# A nanobody against a head decoration protein

The target is a head decoration protein from a bacterial source, possibly one domain of it. Its site consists mostly of loops rich in threonine and acidic residues, with contributions from strands and a helix.

Target sequence: MPVIIEGKRLNDILKWEESNYYSREKATIAAGQILTLAAVVGKQTANGKIYQIDFTASDGTENAYGFVIADYDAASGDIEGVVIVREAIVAKDSLVFPETATQPESDAALAQLKSAGIIEREEA

Starting nanobody: EVQLVESGGGLVQTGDSLRLSCAASGSNLDISAMAWFRQAPGKQRELVARVTKDGSTNYADFAKVRFTISRDTAKQTVYLQMSSLRPEDTAVYYCAVTARHILYWGQGTQVTVSS

Backbone model:
Amino acid sequence: MPVIIEGKRLNDILKWEESNYYSREKATIAAGQILTLAAVVGKQTANGKIYQIDFTASDGTENAYGFVIADYDAASGDIEGVVIVREAIVAKDSLVFPETATQPESDAALAQLKSAGIIEREEA
Amino acid sequence: EVQLVESGGGLVQTGDSLRLSCAASGSNLDISAMAWFRQAPGKQRELVARVTKDGSTNYADFAKVRFTISRDTAKQTVYLQMSSLRPEDTAVYYCAVTARHILYWGQGTQVTVSS
Repeated sequence: MPVIIEGKRLNDILKWEESNYYSREKATIAAGQILTLAAVVGKQTANGKIYQIDFTASDGTENAYGFVIADYDAASGDIEGVVIVREAIVAKDSLVFPETATQPESDAALAQLKSAGIIEREEA
Repeated sequence: EVQLVESGGGLVQTGDSLRLSCAASGSNLDISAMAWFRQAPGKQRELVARVTKDGSTNYADFAKVRFTISRDTAKQTVYLQMSSLRPEDTAVYYCAVTARHILYWGQGTQVTVSS
């Protein structure tokens, strides 16, 4: 399934990724999920599928796995997508978290992303 | 599918107390968290309080002293006890629940605090 990436809108968020394109992983986005560009995602340990990060869960989706680089609508069932999971630079404050997230929760997720080499940078 | 029914809003005076309630119903619940948000005219919707399945609570700074969130797990109902209400608490209050990794919203209940 082809991934459609709008370079101009994506360029507002993703400033750099490893030049060999290995920052990206194909992933199954779980049925029922509706993800917007730059949504931070977790991976459910039991099924390996991708959900918007869910800080209230304990099934693996509470941990930041990466972020999506397109809009995805899985309302009708699982769909294939692309996630940035390592070695990338994003614009400061451009990543999307759930409305129910507290500041400490989003900060912890950013730290997890940083340990994977995904860092935020202000525009110079 | 989750349905949320909010109640308890209304017009009150400064200093009054008010209790909001929200009952969740539907098939395949599995609610991991329940929360209250509010949205005043011209402002962004903001978290008031959240309670998770394990009983942990989180409050916005403005709510920590005057508001209490609680959950009746048997009834799948969340409450917001509001005390010492002020005119700046005037807003539409929304119930929200996270069920099976999806965030569901109620239609909101108006709370108006007159001076």

Numbering is sequential along each chain and follows no antibody scheme. All structures and binding changes here are computed predictions, unconfirmed by measurement. Each round modifies the current lead, initially the starting nanobody.

## Around target T56, T100 and E105

How does A33K/R50K/T52I stack up against the current lead? It is predicted to bind far worse. In the lead, all three binder residues touch target T56, and R50 also forms a salt bridge with target E105 and a hydrogen bond to the backbone of target T100. The variant cannot be placed reliably. Lysine keeps the charge but may not reproduce arginine's bonding.

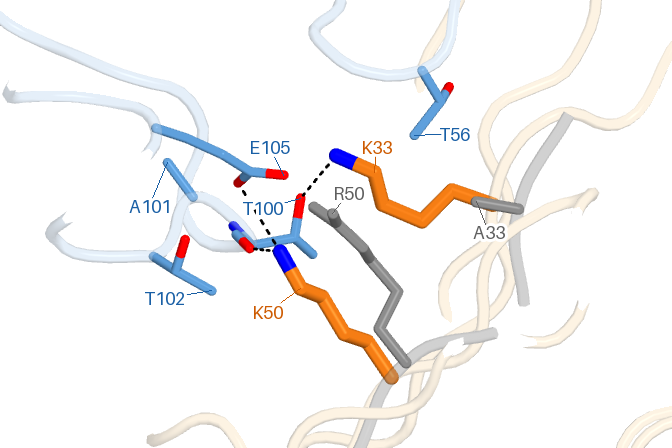
R50K and A33K near target T56, T100 and E105, with old side chains gray, new ones orange and target residues blue. These views use one predicted model apiece and draw its polar contacts as dashes; a bond that most other predictions lack is treated as absent in the text.

Does R50L/N58T/L103H improve affinity? No, predicted affinity drops sharply. Leucine cannot form R50's polar bonds, and the other substitutions alter binder residues resting on target T102 and T100, respectively. No dependable pose emerges to apportion blame.

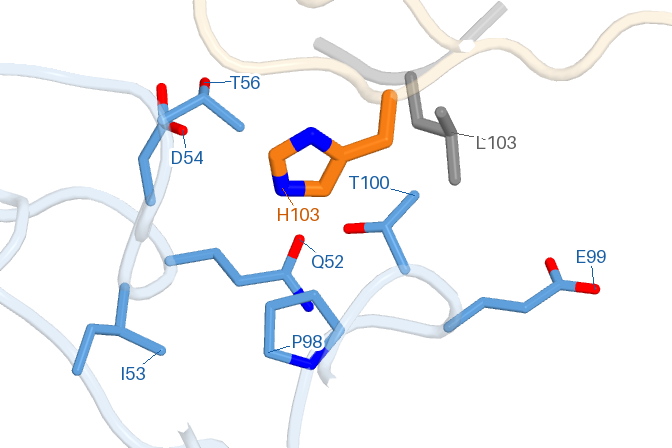
L103H beside target P98, E99 and T100.

Does binding rise after S32G/R50H/T98V? No, it is computed to fall steeply. Glycine loses binder S32's hydrogen bond to target T56, while the short H50 only grazes arginine's partners. Position 98 stays marginal, so the lost polar bonds are the likelier cause.

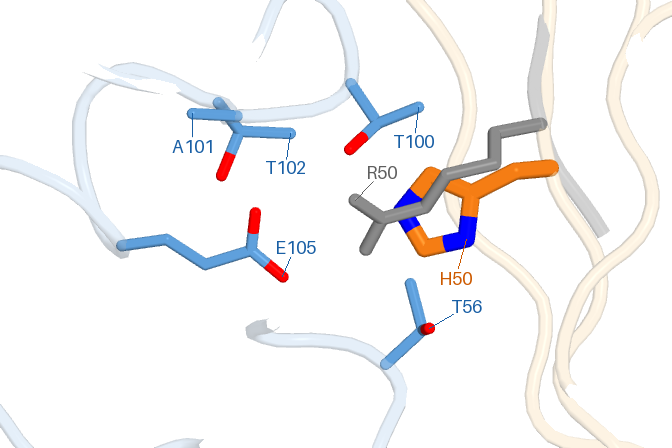
R50H near target T56, T100 and E105.

How does R50Y/N58L compare in affinity? It falls far short in the prediction. Binder L58 still lies against target T102, and Y50 touches target T56 and hydrogen-bonds to target E105. The salt bridge and the bond to target T100 are gone, however, suggesting that reaching the glutamate is not enough.

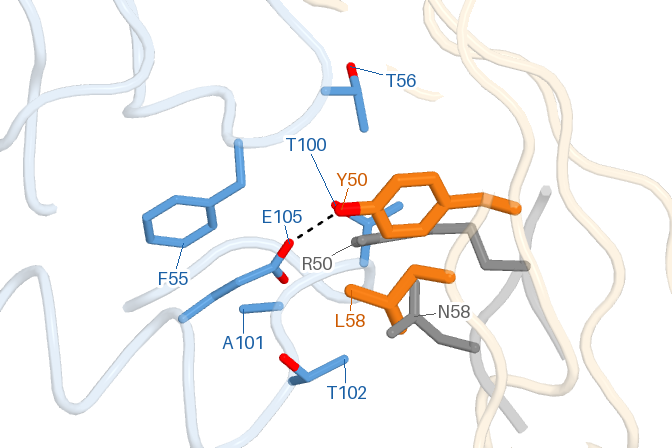
R50Y and N58L near target T56, T102 and E105.

## CDR3 and the surrounding contacts

How does I102V/L103R look for binding? Poor, with a large predicted loss. In the lead, these CDR3 residues lie against target G32 and T100, respectively. The variant's placement is uncertain, but a long cation may fit badly where leucine sat.

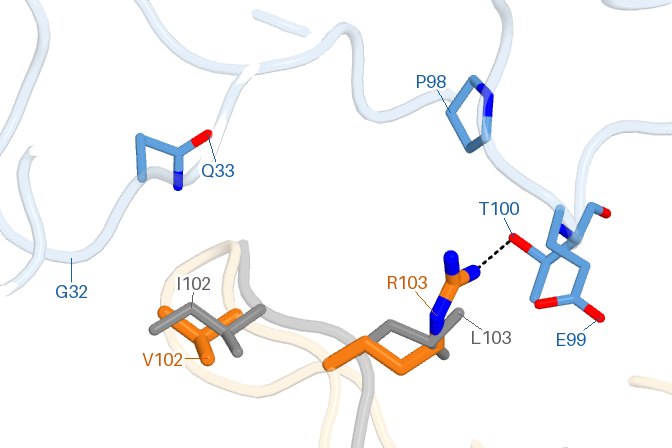
I102V and L103R near target G32, E99 and T100.

Where does S32V/H101N stand against the current lead? Far behind in modelled binding, with no trustworthy pose. Valine lacks the hydroxyl that bonds to target T56. Binder H101 nestles against target Y51, D54 and T61, hydrogen-bonds to target D54 and D59, and reaches target Q33 through its backbone. Asparagine is probably too small to replace the ring.

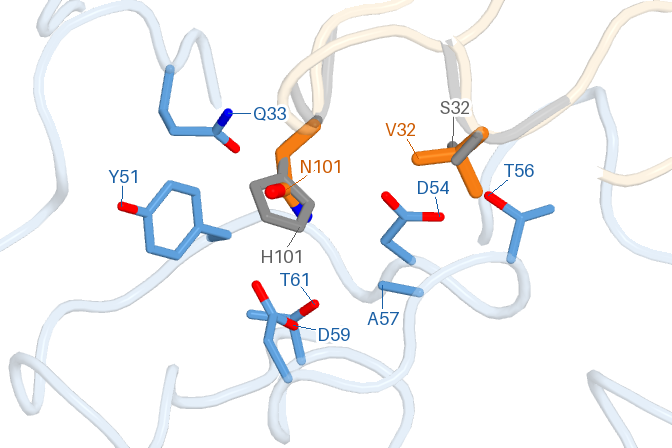
H101N and S32V overlaid on the earlier pose, near target Y51, D54, T56 and D59.

Is affinity improved by R50F/L103I? No, it is expected to drop heavily, and no convincing complex forms. Phenylalanine offers target E105 no charge or hydrogen bond donor, while isoleucine changes the shape presented to target T100.

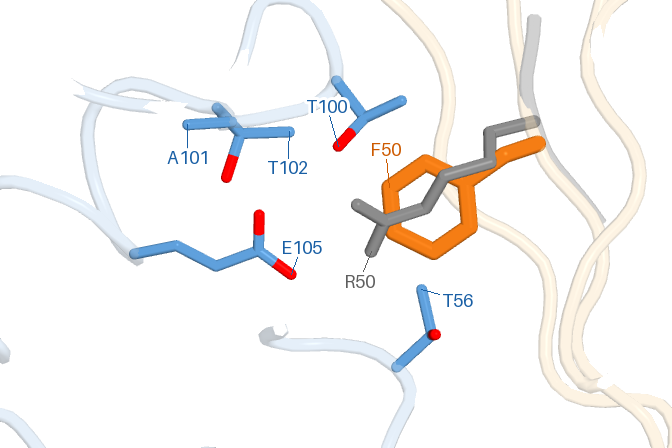
R50F near target T100 and E105.

Does N28G/S32T/L103E raise binding? Yes, predicted binding rises, and this variant becomes the current lead. Binder L103 merely rested on target T100. Glutamate touches target P98 too, and hydrogen-bonds to the target's T100 side chain and the backbone of E99 and T100. Binder W105 also gains contact with target T100.

Binder T32 preserves serine's interactions with target T56, and position 28 makes no lasting contact either way. Glutamate is thus the likeliest contributor, though it is not tested alone. It shows how an acid can sit beside an acidic loop by accepting bonds from the backbone.

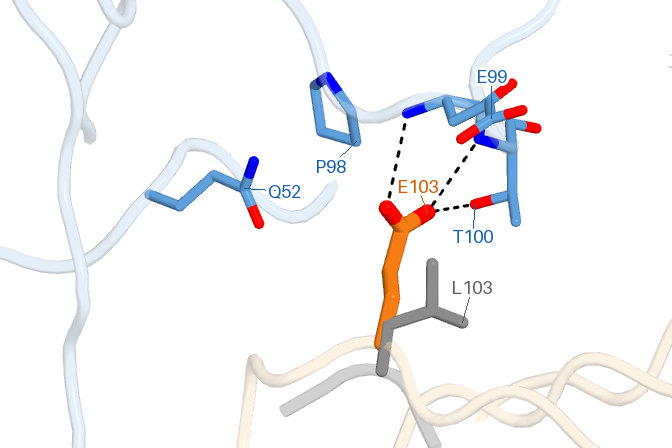
L103E beside target P98, E99 and T100.

How does T32I/T52V compare with the current lead? Its predicted affinity is much lower. Both binder threonines touch target T56, and T32 hydrogen-bonds to it. The substitutions keep the branching but remove the hydroxyls, which may matter, although the pose is too uncertain to tell.

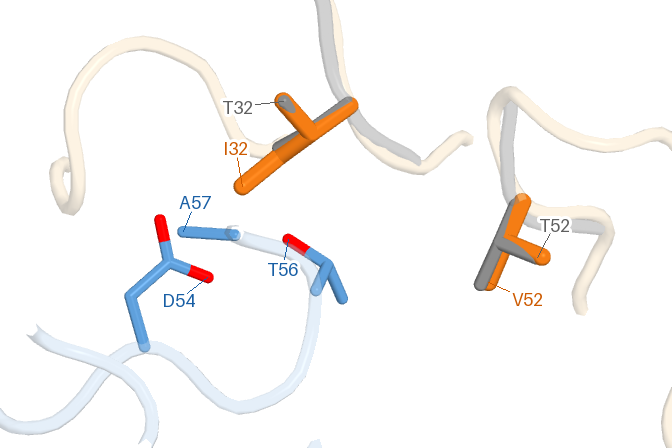
T32I and T52V overlaid on the earlier pose, near target D54, T56 and A57.

What is the outlook for A33S/R50L/N58G? Poor: computed binding deteriorates greatly, leaving no reliable pose. Serine adds polarity beside target T56, glycine removes the side chain touching target T102, and leucine again cannot pair with target E105.

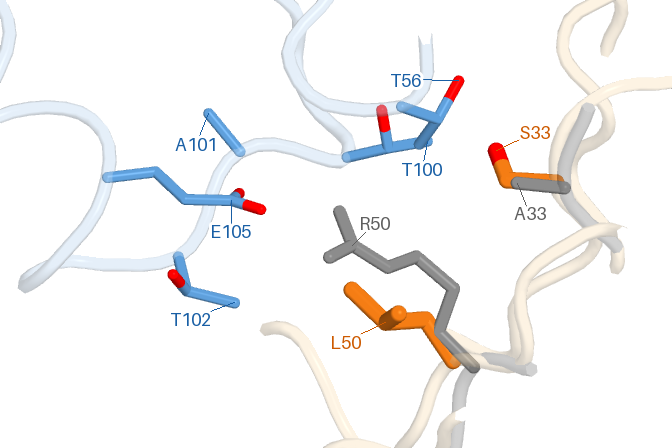
R50L and A33S near target T56, T100 and E105.

How does R100K/H101Y stack up? It is predicted to trail by a wide margin, with its position on the target unresolved. Binder R100 only brushes target Q33, making H101Y the stronger suspect. Tyrosine is larger than histidine and lacks the ring nitrogens that suit target D54 and D59.

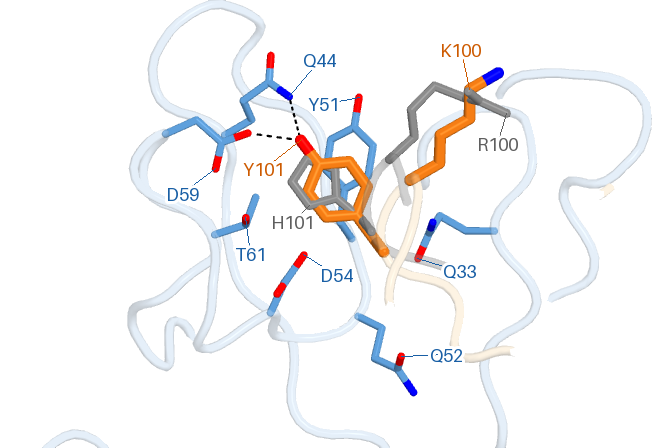
H101Y and R100K near target Q33, Y51, D54 and D59.

## Along the target's P98 to E105 stretch

Does R50H/N58S/E103Q improve affinity? No, modelled affinity drops severely, and the pose is doubtful. Histidine and serine shorten the binder side chains facing target E105 and T102. Glutamine keeps E103's shape but swaps an acceptor oxygen for a donor, possibly weakening its hold on the target backbone.

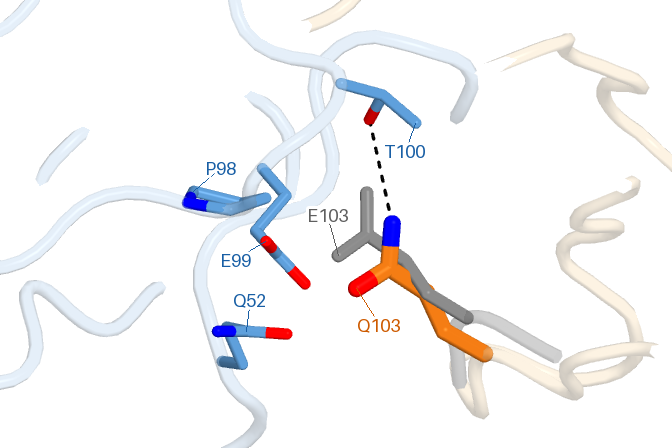
E103Q beside target P98, E99 and T100.

Does binding rise with R50K/E103A? No, a steep fall is predicted, without a credible pose. Both original residues hydrogen-bond to target T100. Alanine's side chain cannot, and lysine may struggle to span target T100 and E105 as arginine's broad guanidinium does.

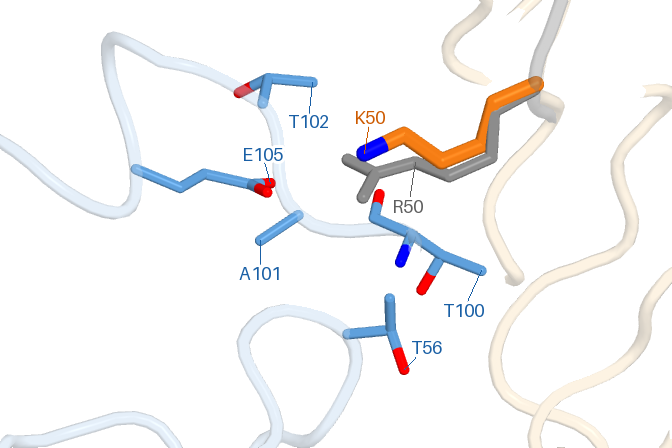
R50K overlaid on the earlier pose, near target T100 and E105.

How does R50M/N58D compare in affinity? It is computed to fall well short, and cannot be positioned with confidence. Methionine is long but uncharged, while aspartate adds negative charge beside target T102. Both could make the approach to target E105 less favorable.

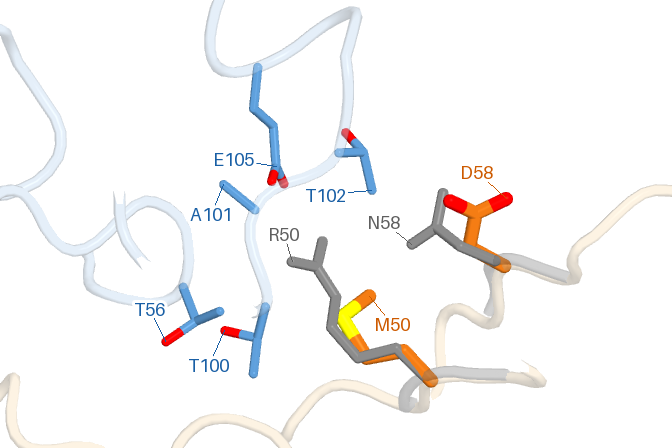
R50M and N58D overlaid on the earlier pose, near target T102 and E105.

How does R50W/E103M look? Poor, with much weaker predicted binding and no settled pose. Two largely hydrophobic side chains replace the charged residues that bond to target E99, T100 and E105. Bulk apparently does not compensate for those bonds.

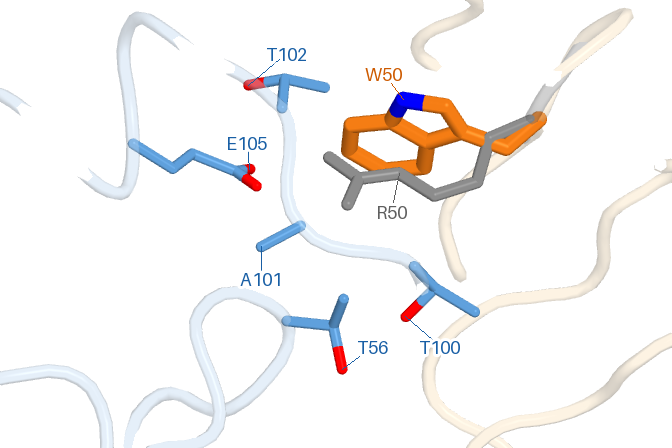
R50W overlaid on the earlier pose, near target T100 and E105.

## CDR1 and CDR3 facing the target threonines

Where does A33L/R100G stand? Ahead in predicted binding, so it becomes the current lead. Binder A33 touched only target T56, whereas leucine also reaches target T100, plausibly filling space between their methyl groups. Glycine gives up only a glancing contact with target Q33, and may contribute through loop flexibility.

Binder R50 now touches target T102. Meanwhile, binder T32 and T52 stop packing against target T56, and binder W105 withdraws from target T100.

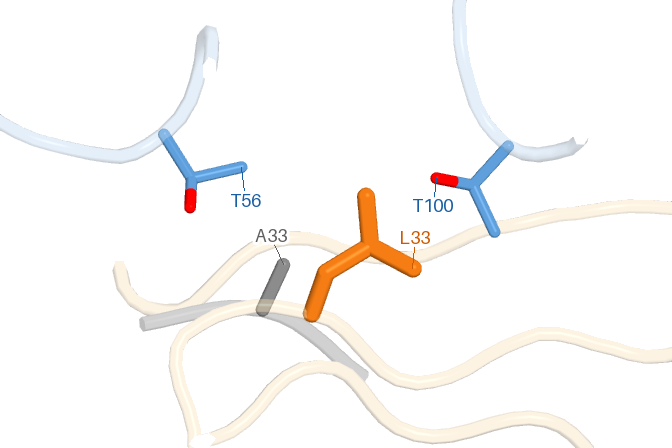
A33L with target T56 and T100.

Does T32Q/A35L/R50T improve affinity? No, a large drop is expected, and the model finds no reliable arrangement. Glutamine replaces a hydroxyl bonded to target T56, and leucine may crowd the spot where binder A35 skims target T100. Threonine at 50 is neutral and probably too short to reach target E105.

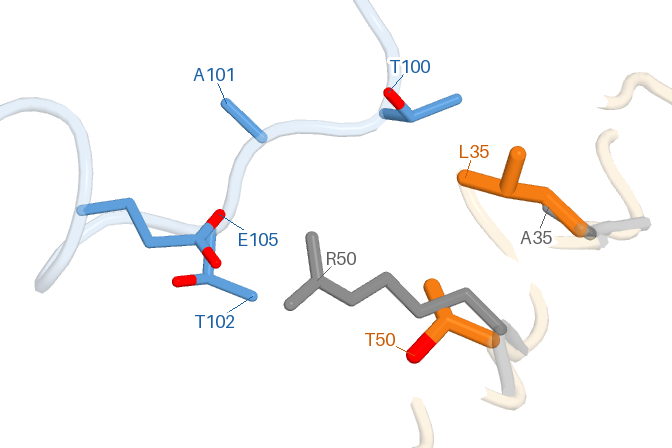
R50T and A35L overlaid on the earlier pose, near target T100 and E105.

Does binding rise after T32K/T98V/I102V? Yes, it rises in the prediction, and this variant becomes the current lead. Binder V98 settles against target T100, which threonine only grazed. K32 trades a hydrogen bond to target T56 for packing, and V102 loosens the contact with target G32.

Nonpolar contact at 98 may help, but no substitution is isolated. T98V and I102V each appeared in an earlier losing variant, so their companions probably drove those losses. The contacts do not explain why lysine is accommodated at 32 when variants with valine, isoleucine or glutamine fare badly.

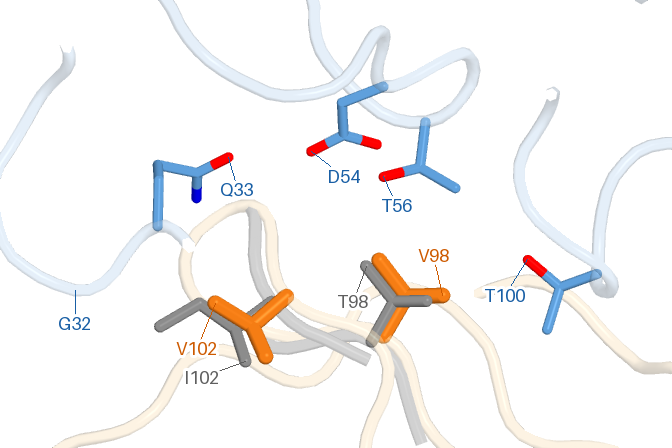
T98V and I102V near target G32, Q33, T56 and T100.

## The complete interface

The best design carries N28G/S32K/A33L/T98V/R100G/I102V/L103E relative to the start. It is predicted to bind far better than the starting nanobody, with a confidently modelled interface.

Final sequence: EVQLVESGGGLVQTGDSLRLSCAASGSGLDIKLMAWFRQAPGKQRELVARVTKDGSTNYADFAKVRFTISRDTAKQTVYLQMSSLRPEDTAVYYCAVVAGHVEYWGQGTQVTVSS

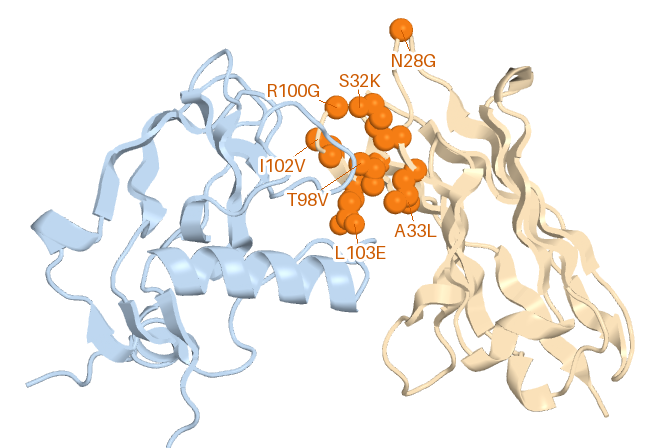
The final complex, with the target pale blue, the binder pale orange and side chains that differ from the start as orange spheres.

The predictions favor keeping binder R50, which links target T100, T102 and E105, and H101, which sits among target Y51, D54, D59 and T61. Every variant replacing either fares far worse, although each also carries other substitutions.

They also favor glutamate at binder 103, accepting hydrogen bonds from target E99 and T100, and aliphatic side chains at 33 and 98, covering target T100. Binder 32 contacts target T56 but need not hydrogen-bond to it. N58 rests on target T102. Framework F37 and W105 pack against target E99, and R45 forms a salt bridge with it, though these three are never varied.

The changes to avoid, on this computed evidence, are any stand-in for R50, even lysine, a smaller or bulkier replacement for H101, and loss of the carboxylate at 103.